Engineer: The target is the FeS cluster biogenesis domain-containing protein from Brochothrix: MNITMSQAVVDSLCVGATTKVITLYYTYESLNSCSCSDAGLFILSCSNAPLAPYDRPLKRSYPPVFTNVFSLTFMEEEMVLTRDSASGRLILSGQSGILSPNVKVLTHN

The starting antibody Fv, numbered sequentially along each chain, is: VH: QVQLVQSGAEVKKPGASVKVSCKAFGYKFTGYAIHWVRQAPGQGLEWVGWITLDDEDKRYAQKFQGRVTMTRDTSISTAYMELSRLRSDDTAVYYCARFASSYVTKLRDYWGQGTMVTVSS VL: DIQMTQSPSSVSASVGDRVTIACQASQSITFLLNWYQQRPGKAPQLLIYKGSQLASGVPSRFSGSGSGTDFTLTINSLQPEDFATYYCQQTYDDPQTFGGGTKLEIK

Structure prediction before any mutation:
């Protein structure tokens, strides 16, 4: 599996990080108190080192992207992470279409 | 109906500044970004930058960095582009636009009518 | 910056003709390419997004193809309203650069 992102996206995600490692995972657990959705969401965080337990690398990614086995079942062979030109929201796309229309970014503090 | 309405034409001297306004109608202004694109007479399109209206992120093309400022006033659904230290090669029509979504429901693009900015001695 | 090279810079054609316009990116932009039509004195208008998807209200005589670095706009059976300038634009990275344009003129 491969994930592509532009330098503009990278720069926007990893503000303040000297070494950039991305964790991208899928979860059904809401980050907000509203639990109205049956669909899960992709979550992304940027850190200086890989985060346990996310030990599955996405190959040929820059910066390095790690995930877990569960999240791989929601991914495709070729993926692109972009900001939507209409809204500025972070989108994960695959060959079949959009995998996530609003990837949630967690600030690593 | 979705519409973007820009301020009128401006004539400026070199070294001055210009501020172009872009008022939005017919949609939730804060849900969408505004892009600025210019076109010198008889020339092609040049992307200037964008401002996201949800999280206030701003990105400018490198050649404008330090001279351009993009702002918004959500209370009147208006975006602004200010270009300073004007040069004669800044003479162009300046467009604001809401670009189409790459992911949601056949969302079409909308462009303002353009604002001619002429920089002459 | 990603450079977008359009060819040809101009085309003369007749109503009913088939025209193909090429756009090449200086590096891979995946599928994130738009095509715009601009009529004289008017703002540009989106025709094709994501390389091949028709924008709302665009006639089926327009089609787009390609991915990576090489993209093509095809107009089948030209109509009088199709004589305009066409631009490609990449939306992969900032600045979201446009091609130099292709002016389509009536023969």
């Amino acid at each position: 599996m491969n994930i592509t992102m532009s330098q503009a996206v990278v720069d926007s995600l990893c503000v303040g990080a000297t070494t950039k490692v991305i964790t991208l995972y899928y979860t059904y657990e809401s980050l907000n108190s509203c639990s109205c959705s049956d669909a899960g969401l992709f979550i992304l965080s940027c850190s200086n080192a890989p985060l346990a337990p996310y030990d599955r690398p996405l190959k040929r990614s820059y910066p390095p992207v790690f995930t877990n086995v569960f999240s791989l079942t929601f991914m495709e062979e070729e993926m692109v992470l972009t900001r939507d030109s209409a809204s500025g929201r972070l989108i994960l796309s695959g060959q079949s279409g959009i995998l996530s229309p609003n990837v949630k970014v967690l600030t690593h503090n | 109906q979705v519409q973007l309405v820009q301020s009128g034409a401006e004539v400026k001297k070199p070294g001055a500044s210009v501020k172009v306004s872009c008022k939005a109608f017919g949609y939730k202004f804060t849900g969408y970004a505004i892009h600025w694109v210019r076109q010198a007479p008889g020339q092609g399109l040049e992307w200037v930058g964008w401002i996201t209206l949800d999280d206030e992120d701003k990105r400018y093309a490198q050649k404008f960095q330090g001279r351009v400022t993009m702002t918004r006033d959500t209370s009147i659904s208006t975006a602004y582009m200010e270009l300073s230290r004007l040069r004669s090669d800044d003479t162009a029509v300046y467009y604001c636009a809401r670009f189409a979504s790459s992911y949601v429901t056949k969302l079409r693009d909308y462009w303002g009518q353009g604002t001619m900015v002429t920089v002459s001695s | 910056d990603i450079q977008m090279t359009q060819s040809p810079s101009s085309v003369s054609a007749s109503v009913g003709d088939r025209v193909t316009i090429a756009c090449q990116a200086s590096q891979s932009i995946t599928f994130l390419l738009n095509w715009y039509q601009q009529r004289p004195g008017k703002a540009p208008q989106l025709l094709i997004y994501k390389g091949s998807q028709l924008a709302s209200g665009v006639p089926s005589r327009f089609s787009g193809s390609g991915s990576g670095t090489d993209f093509t706009l095809t107009i089948n059976s030209l109509q009088p309203e199709d004589f305009a300038t066409y631009y490609c634009q990449q939306t992969y990275d900032d600045p979201q650069t446009f091609g130099g344009g292709t002016k389509l003129e009536i023969k």

All structures and binding effects here are model predictions, not experimental findings.

Does heavy-chain Tyr103 to Lys help or hurt?

Analyst: It is predicted to hurt badly, so the starting design remains our reference for comparison. The tyrosine lies against target Asp84, Ile91, Ile98 and Pro101, whereas the lysine design has no reliable placement on the target. Lysine is probably a poor substitute for a broad ring on this largely nonpolar patch.

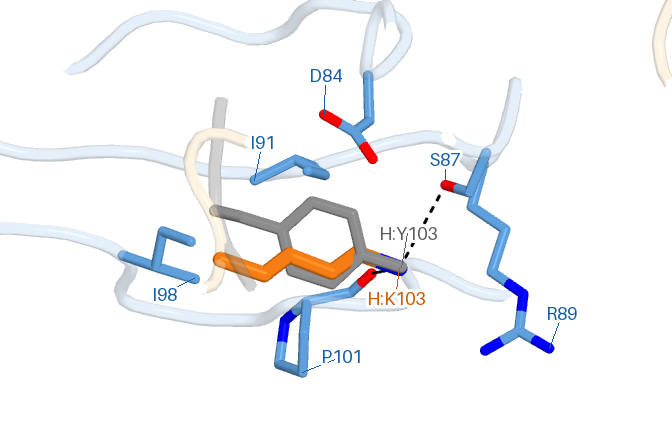
Heavy-chain Tyr103 to Lys near target Asp84, Ile91, Ile98 and Pro101, with the old side chain gray, the new one orange and target residues blue. Dashes in these pictures mark polar contacts in a single prediction; only those that persist from model to model count as bonds in the text.

Engineer: Would heavy-chain Leu107 to Trp with light-chain Asp93 to Arg hurt how this binder sticks?

Analyst: Yes, it's predicted to hurt a great deal. Heavy-chain Leu107 only grazes target Ala86, but light-chain Asp93 hydrogen-bonds to target Ser6 and the Ala8 backbone. With both mutations, the binding arrangement becomes uncertain. Losing aspartate's hydrogen-bond acceptors is a plausible cause, though the bulky tryptophan could contribute.

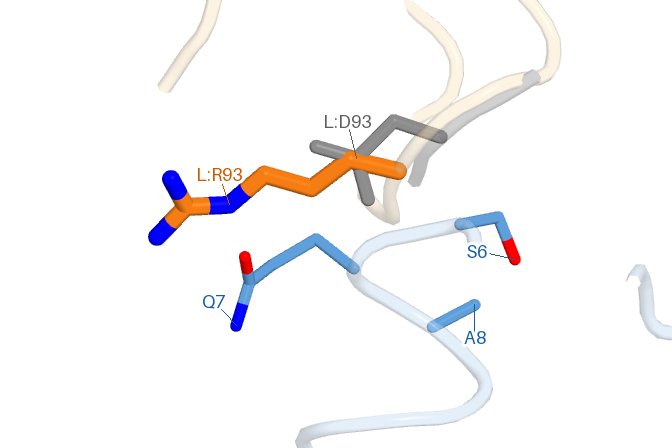
Light-chain Asp93 to Arg beside target Ser6, Gln7 and Ala8.

Engineer: Does heavy-chain Tyr103 to Arg with light-chain Gln96 to Tyr give the target a stronger partner than the reference?

Analyst: No, a far weaker one is predicted. The pair removes the ring covering target Ile91 and Ile98 and the glutamine that hydrogen-bonds to target Ser85. No dependable complex emerges, and the blame can't be divided between them.

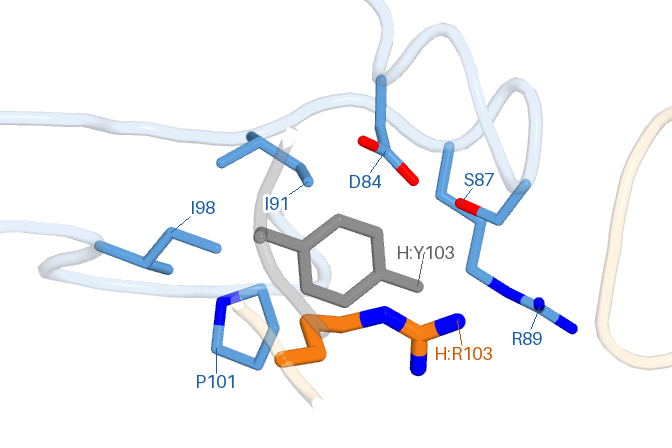
Heavy-chain Tyr103 to Arg near target Asp84, Ile91, Ile98 and Pro101.

Engineer: Does heavy-chain Ala33 to Phe with light-chain Asp94 to Ser help or hurt?

Analyst: It hurts predicted binding severely. Heavy-chain Ala33 shares a backbone-to-backbone hydrogen bond with target Ala86, and light-chain Asp94 rests on target Ala8. The new design can't be placed with confidence. A phenyl ring may not fit where the backbones come so close, but neither mutation is seen alone.

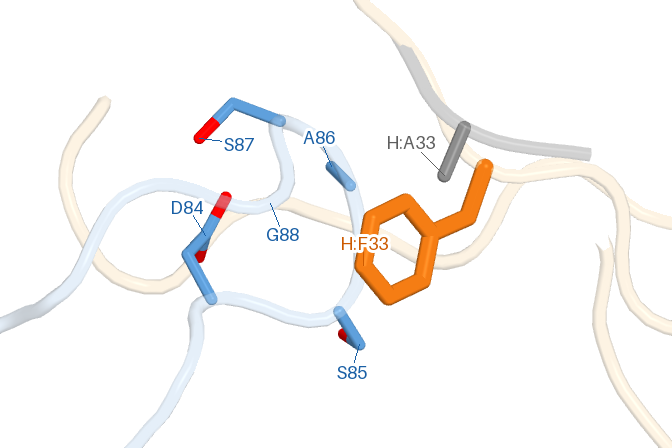
Heavy-chain Ala33 to Phe beside the target stretch from Asp84 to Gly88.

Engineer: Would heavy-chain Gly31 to Asn with light-chain Tyr92 to Ala weaken binding?

Analyst: Yes, it's expected to. The glycine only brushes target Ala86 and Ser87, while the tyrosine sits against target Thr4 and Ser6 and hydrogen-bonds with the Met5 backbone and Ser6. The new contacts are too uncertain to describe. Removing most of that large side chain may be the cost, though the asparagine can't be cleared.

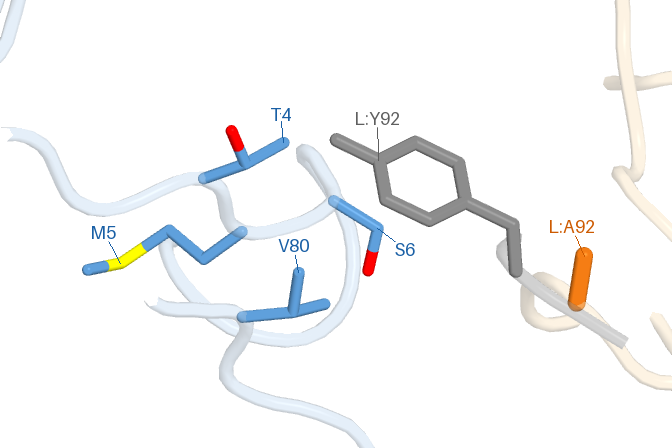
Light-chain Tyr92 to Ala near target Thr4, Met5, Ser6 and Val80.

Engineer: Does heavy-chain Tyr103 to Phe make a stronger partner?

Analyst: No, a roughly equivalent one in the predictions, so the reference stays. Phenylalanine keeps the contacts with target Asp84, Ile91 and Ile98, dropping the one with Pro101. That suggests the ring does the useful work and the hydroxyl is dispensable.

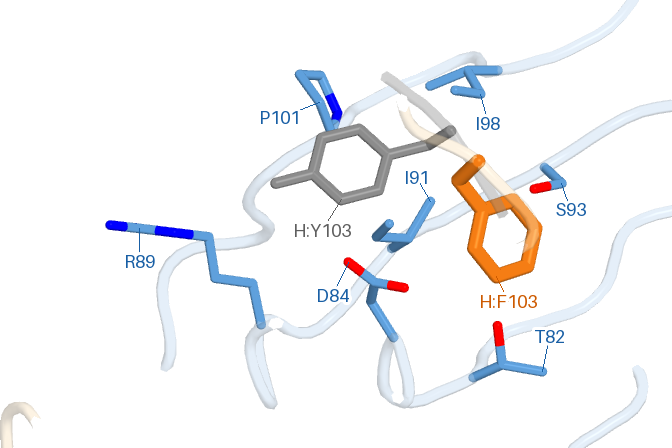
Heavy-chain Tyr103 to Phe near target Asp84, Ile91, Ile98 and Pro101.

Engineer: Does light-chain Ala55 to Val help or hurt?

Analyst: It helps predicted binding, and this design becomes the reference. The position is in CDR-L2, and neither residue makes steady contact with the target, so the contacts don't explain the gain. An indirect effect on the antibody's own packing is possible.

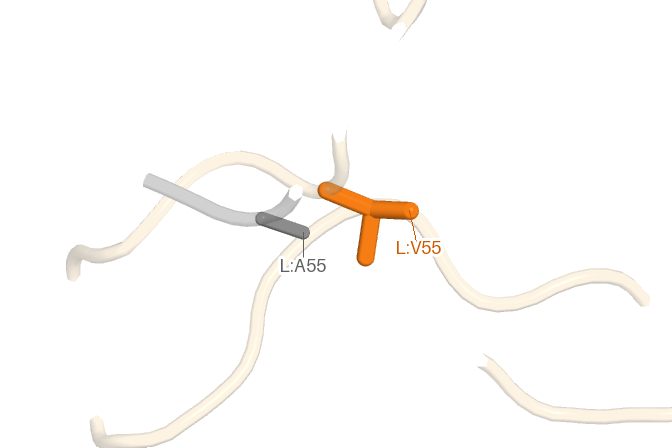
Light-chain Ala55 to Val, with no target residue close enough to be drawn.

Engineer: Would light-chain Tyr92 to His loosen the binder's hold?

Analyst: Yes, it's predicted to. Histidine only skims target Ser6, giving up tyrosine's packing against Thr4 and its hydrogen bonds to Met5 and Ser6. Heavy-chain Arg59 gains contact with target Ser12, apparently without compensating. The smaller, more polar ring seems to cover this surface poorly.

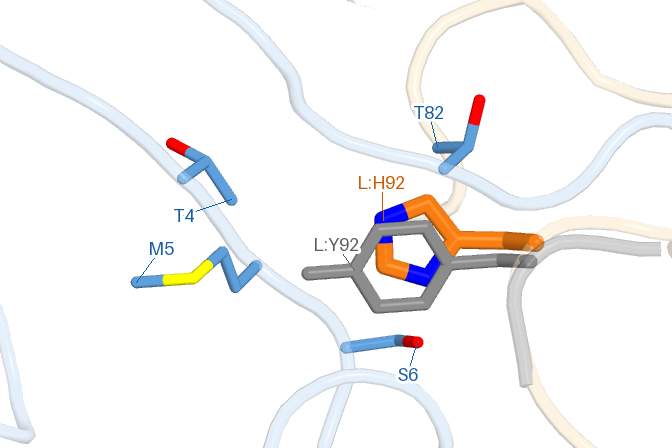
Light-chain Tyr92 to His near target Thr4, Met5, Ser6 and Thr82.

Engineer: Does light-chain Asp93 to Ala give the target a stronger partner?

Analyst: No, a much weaker one is expected. Aspartate in CDR-L3 hydrogen-bonds to target Ser6 and the backbone of Ala8, near the start of a helix. With alanine, no convincing bound arrangement appears. A carboxylate suits the exposed backbone NH groups at a helix's beginning, which probably explains why a methyl group can't replace it.

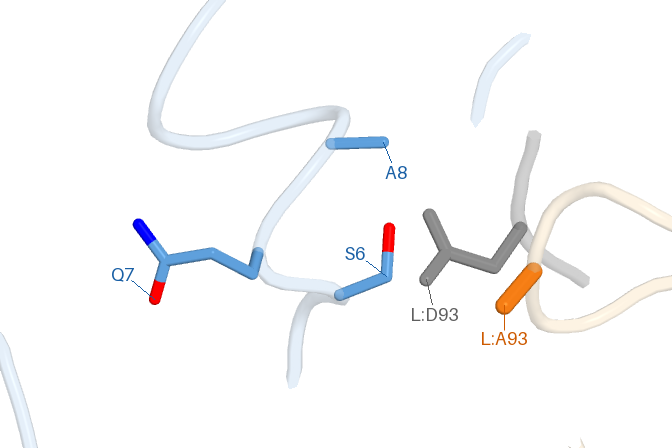
Light-chain Asp93 to Ala beside target Ser6, Gln7 and Ala8.

Engineer: Does heavy-chain Leu53 to Asn with light-chain Gln96 to Arg help or hurt?

Analyst: It should help, and both join light-chain Val55 in the reference. Arginine keeps glutamine's hydrogen bond to target Ser85 and adds one to the Arg83 backbone. Asparagine lightly touches target Ser87, where leucine had no lasting contact.

Elsewhere, heavy-chain His35 gains packing against target Ser85, the heavy-chain Ser102 backbone bonds to target Asp84, and light-chain Tyr92 meets target Thr82. Arginine's longer reach as a hydrogen-bond donor is an appealing explanation, but the gain belongs to the pair.

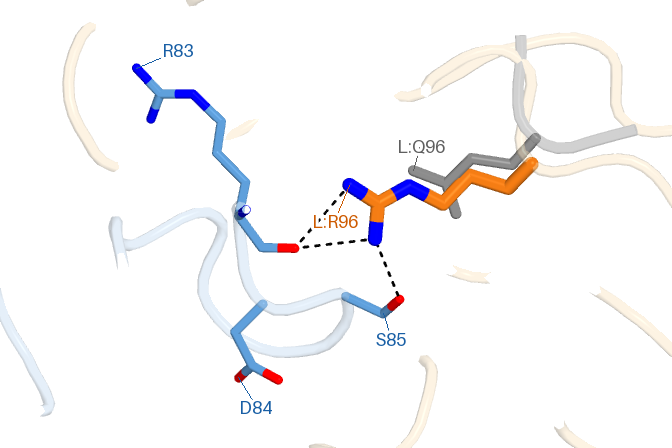
Light-chain Gln96 to Arg beside target Arg83, Asp84 and Ser85.

Engineer: Would heavy-chain Phe99 to Val with heavy-chain Ser101 to Gly hurt binding?

Analyst: Yes, the predicted loss is large. In CDR-H3, the phenylalanine presses against target Ser85 and the serine hydrogen-bonds to target Asp84. Without them, the binder's position is unresolved. Less packing, a missing hydroxyl and a more flexible loop could all contribute.

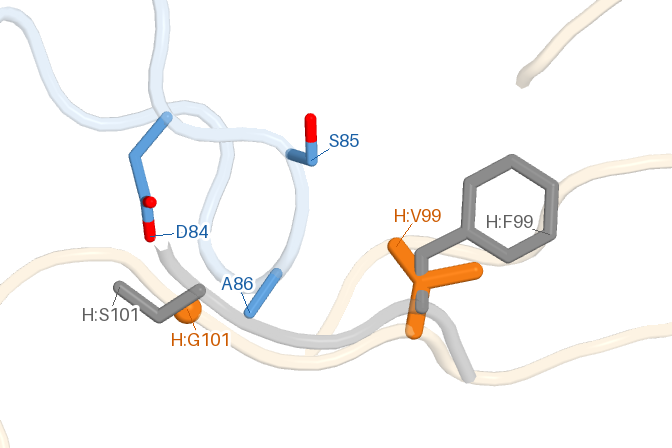
Heavy-chain Phe99 to Val and Ser101 to Gly near target Asp84, Ser85 and Ala86.

Engineer: In the current reference, does heavy-chain Tyr103 to Lys make a stronger partner?

Analyst: No, again a far weaker one by prediction. Here tyrosine hydrogen-bonds to target Thr82 and covers Asp84, Ile91, Ser93 and Ile98. Lysine instead lies against target Pro101 and bonds to its backbone.

Contacts appear between heavy-chain Thr52 and target Gly88 and between light-chain Phe31 and target Val80, while heavy-chain His35 and light-chain Tyr92 lose their recently gained packing. Leaving the isoleucine patch uncovered is probably the main cost.

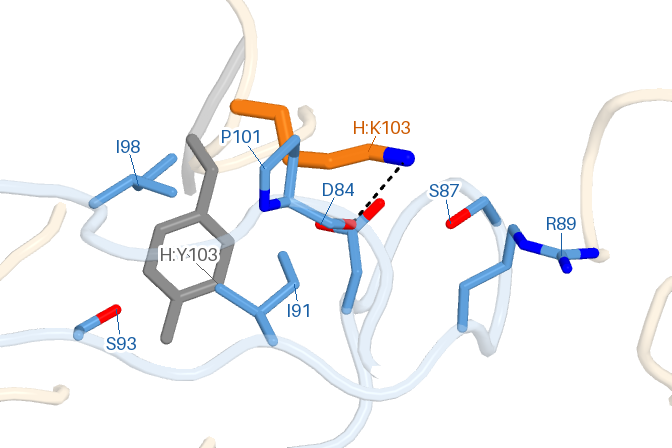
Heavy-chain Tyr103 to Lys near target Asp84, Ile91, Ser93, Ile98 and Pro101.

Engineer: Does light-chain Asp93 to Ser help or hurt?

Analyst: It hurts modelled binding. Aspartate rests on target Ser6 and bonds to the Ala8 backbone, while serine hardly reaches either. The light-chain Tyr92 backbone also loses its bond to target Ser6. Polarity alone seems insufficient without aspartate's length or charge.

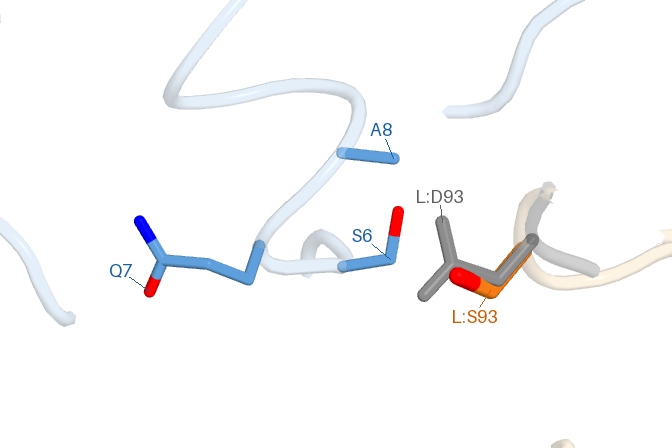
Light-chain Asp93 to Ser beside target Ser6, Gln7 and Ala8.

Engineer: Would heavy-chain Ser101 to Asp with light-chain Tyr92 to Ser hurt how the binder sticks?

Analyst: Yes, it's predicted to hurt greatly. The new aspartate hydrogen-bonds to target Ser85, but puts a negative charge beside target Asp84, the old serine's bonding partner. Light-chain Ser92 bonds through its backbone to target Thr82 instead of Ser6 and lacks tyrosine's packing. Heavy-chain Tyr103 also loses its bond to target Thr82. Charge repulsion and lost packing are both plausible causes.

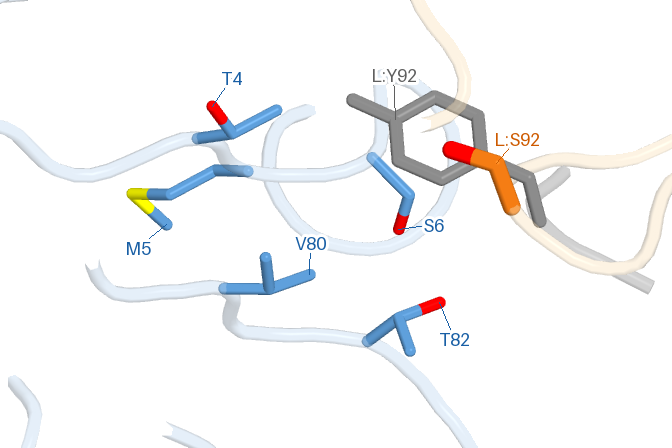
Light-chain Tyr92 to Ser near target Thr4, Ser6, Val80 and Thr82.

Engineer: Does light-chain Thr91 to Tyr give the target a stronger partner?

Analyst: No, a weaker one is predicted. Threonine grazes target Arg83 and Ser85, and tyrosine grazes only Ser85. Packing is lost between heavy-chain His35 and target Ser85, and between light-chain Tyr92 and target Thr82. The added bulk may disturb its neighbours.

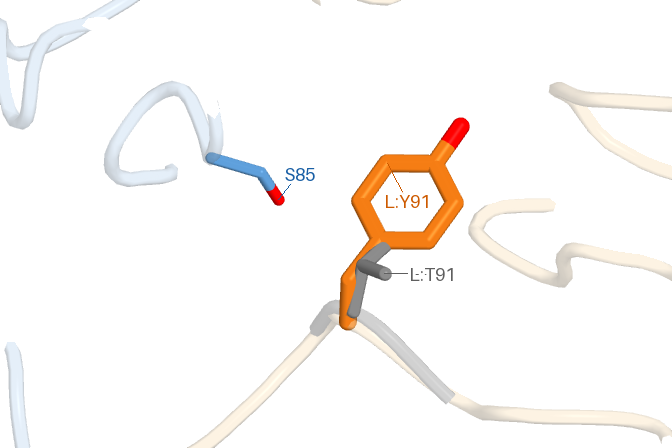
Light-chain Thr91 to Tyr beside target Ser85.

Engineer: Does heavy-chain Trp50 to Tyr with heavy-chain Asn53 to Val help or hurt?

Analyst: It's expected to hurt. Tryptophan in CDR-H2 spans target Arg83, Asp84, Ser85 and Gly88, whereas tyrosine just brushes Arg83. Valine loses asparagine's faint contact with target Ser87, and heavy-chain His35 and light-chain Tyr92 again lose packing. This loop may need tryptophan's broad face, although the pair doesn't isolate that.

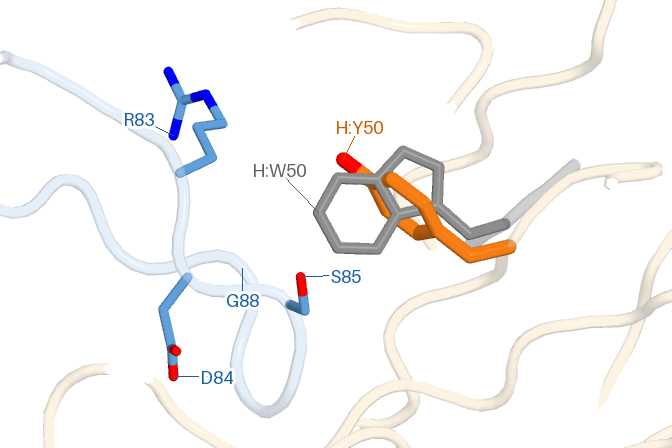
Heavy-chain Trp50 to Tyr near target Arg83, Asp84, Ser85 and Gly88.

Engineer: Would heavy-chain Ala100 to Ile weaken binding?

Analyst: No, little effect is predicted, and the reference keeps alanine. Alanine skims target Asp84, Ser85 and Ala86, and isoleucine skims the last two, while heavy-chain Thr52 picks up target Gly88. The extra carbons seem to find little target surface to cover.

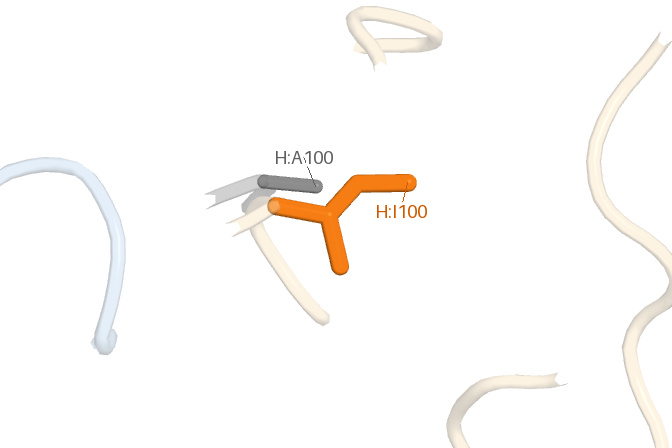
Heavy-chain Ala100 to Ile, with no target residue close enough to be drawn.

Engineer: Does light-chain Tyr92 to Leu make a stronger partner than the reference?

Analyst: Yes, a stronger one is predicted, and it becomes the reference. Leucine keeps the packing against target Thr4, gives up that against Ser6 and Thr82, and shifts its backbone hydrogen bond from Ser6 to Thr82. Light-chain Thr30 gains contact with target Thr4, while heavy-chain Tyr103 loses its bond to target Thr82 and light-chain Leu32 its packing there.

Serine makes the same backbone bond in a design that fares poorly, and histidine loses target Thr4. Nonpolar bulk against that threonine may therefore matter more than an aromatic ring.

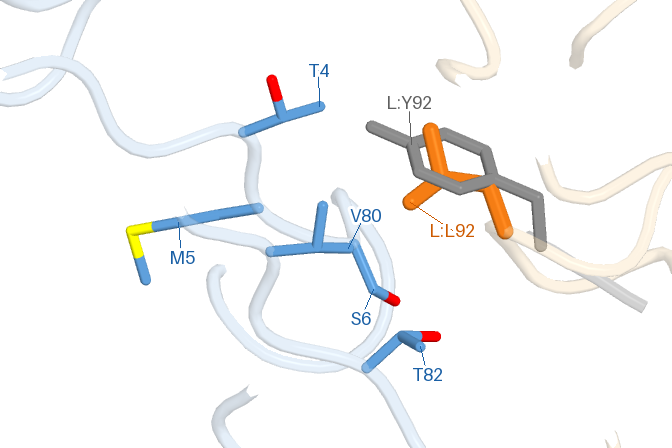
Light-chain Tyr92 to Leu near target Thr4, Ser6, Val80 and Thr82.

Engineer: Which design is best overall?

Analyst: The one carrying heavy-chain Leu53 to Asn and light-chain Ala55 to Val, Tyr92 to Leu and Gln96 to Arg. It is predicted to bind far better than the start, with a confidently modelled interface. Its sequence is: VH: QVQLVQSGAEVKKPGASVKVSCKAFGYKFTGYAIHWVRQAPGQGLEWVGWITNDDEDKRYAQKFQGRVTMTRDTSISTAYMELSRLRSDDTAVYYCARFASSYVTKLRDYWGQGTMVTVSS VL: DIQMTQSPSSVSASVGDRVTIACQASQSITFLLNWYQQRPGKAPQLLIYKGSQLVSGVPSRFSGSGSGTDFTLTINSLQPEDFATYYCQQTLDDPRTFGGGTKLEIK

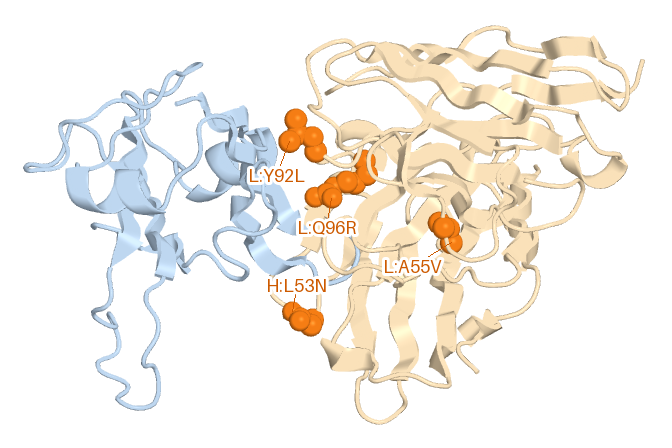
The whole final complex, with the target pale blue, the binder pale orange and side chains that differ from the start as orange spheres.

Engineer: What does this target want from a binder?

Analyst: The predictions favor a close grip on target Arg83 through Gly88. Heavy-chain Tyr32, Trp50 and Phe99 supply aromatic packing, while heavy-chain Ala33, His35, Ser101 and Ser102 and light-chain Arg96 supply hydrogen bonds. In the final model, heavy-chain Asp57 also forms a salt bridge with target Arg83.

Around that core, they favor tyrosine or phenylalanine at heavy-chain 103 over target Ile91 and Ile98, aspartate at light-chain 93 by the start of the target helix, and leucine at light-chain 92 against target Thr4. Valine is preferred at light-chain 55, though no contact explains why.

They argue against lysine at heavy-chain 103, alanine or serine at light-chain 93, histidine at light-chain 92 and tyrosine at light-chain 91. Less certainly, because the evidence comes from paired mutations, they also discourage bulk at heavy-chain 33, smaller side chains at heavy-chain 50 and 99, and a negative charge beside target Asp84.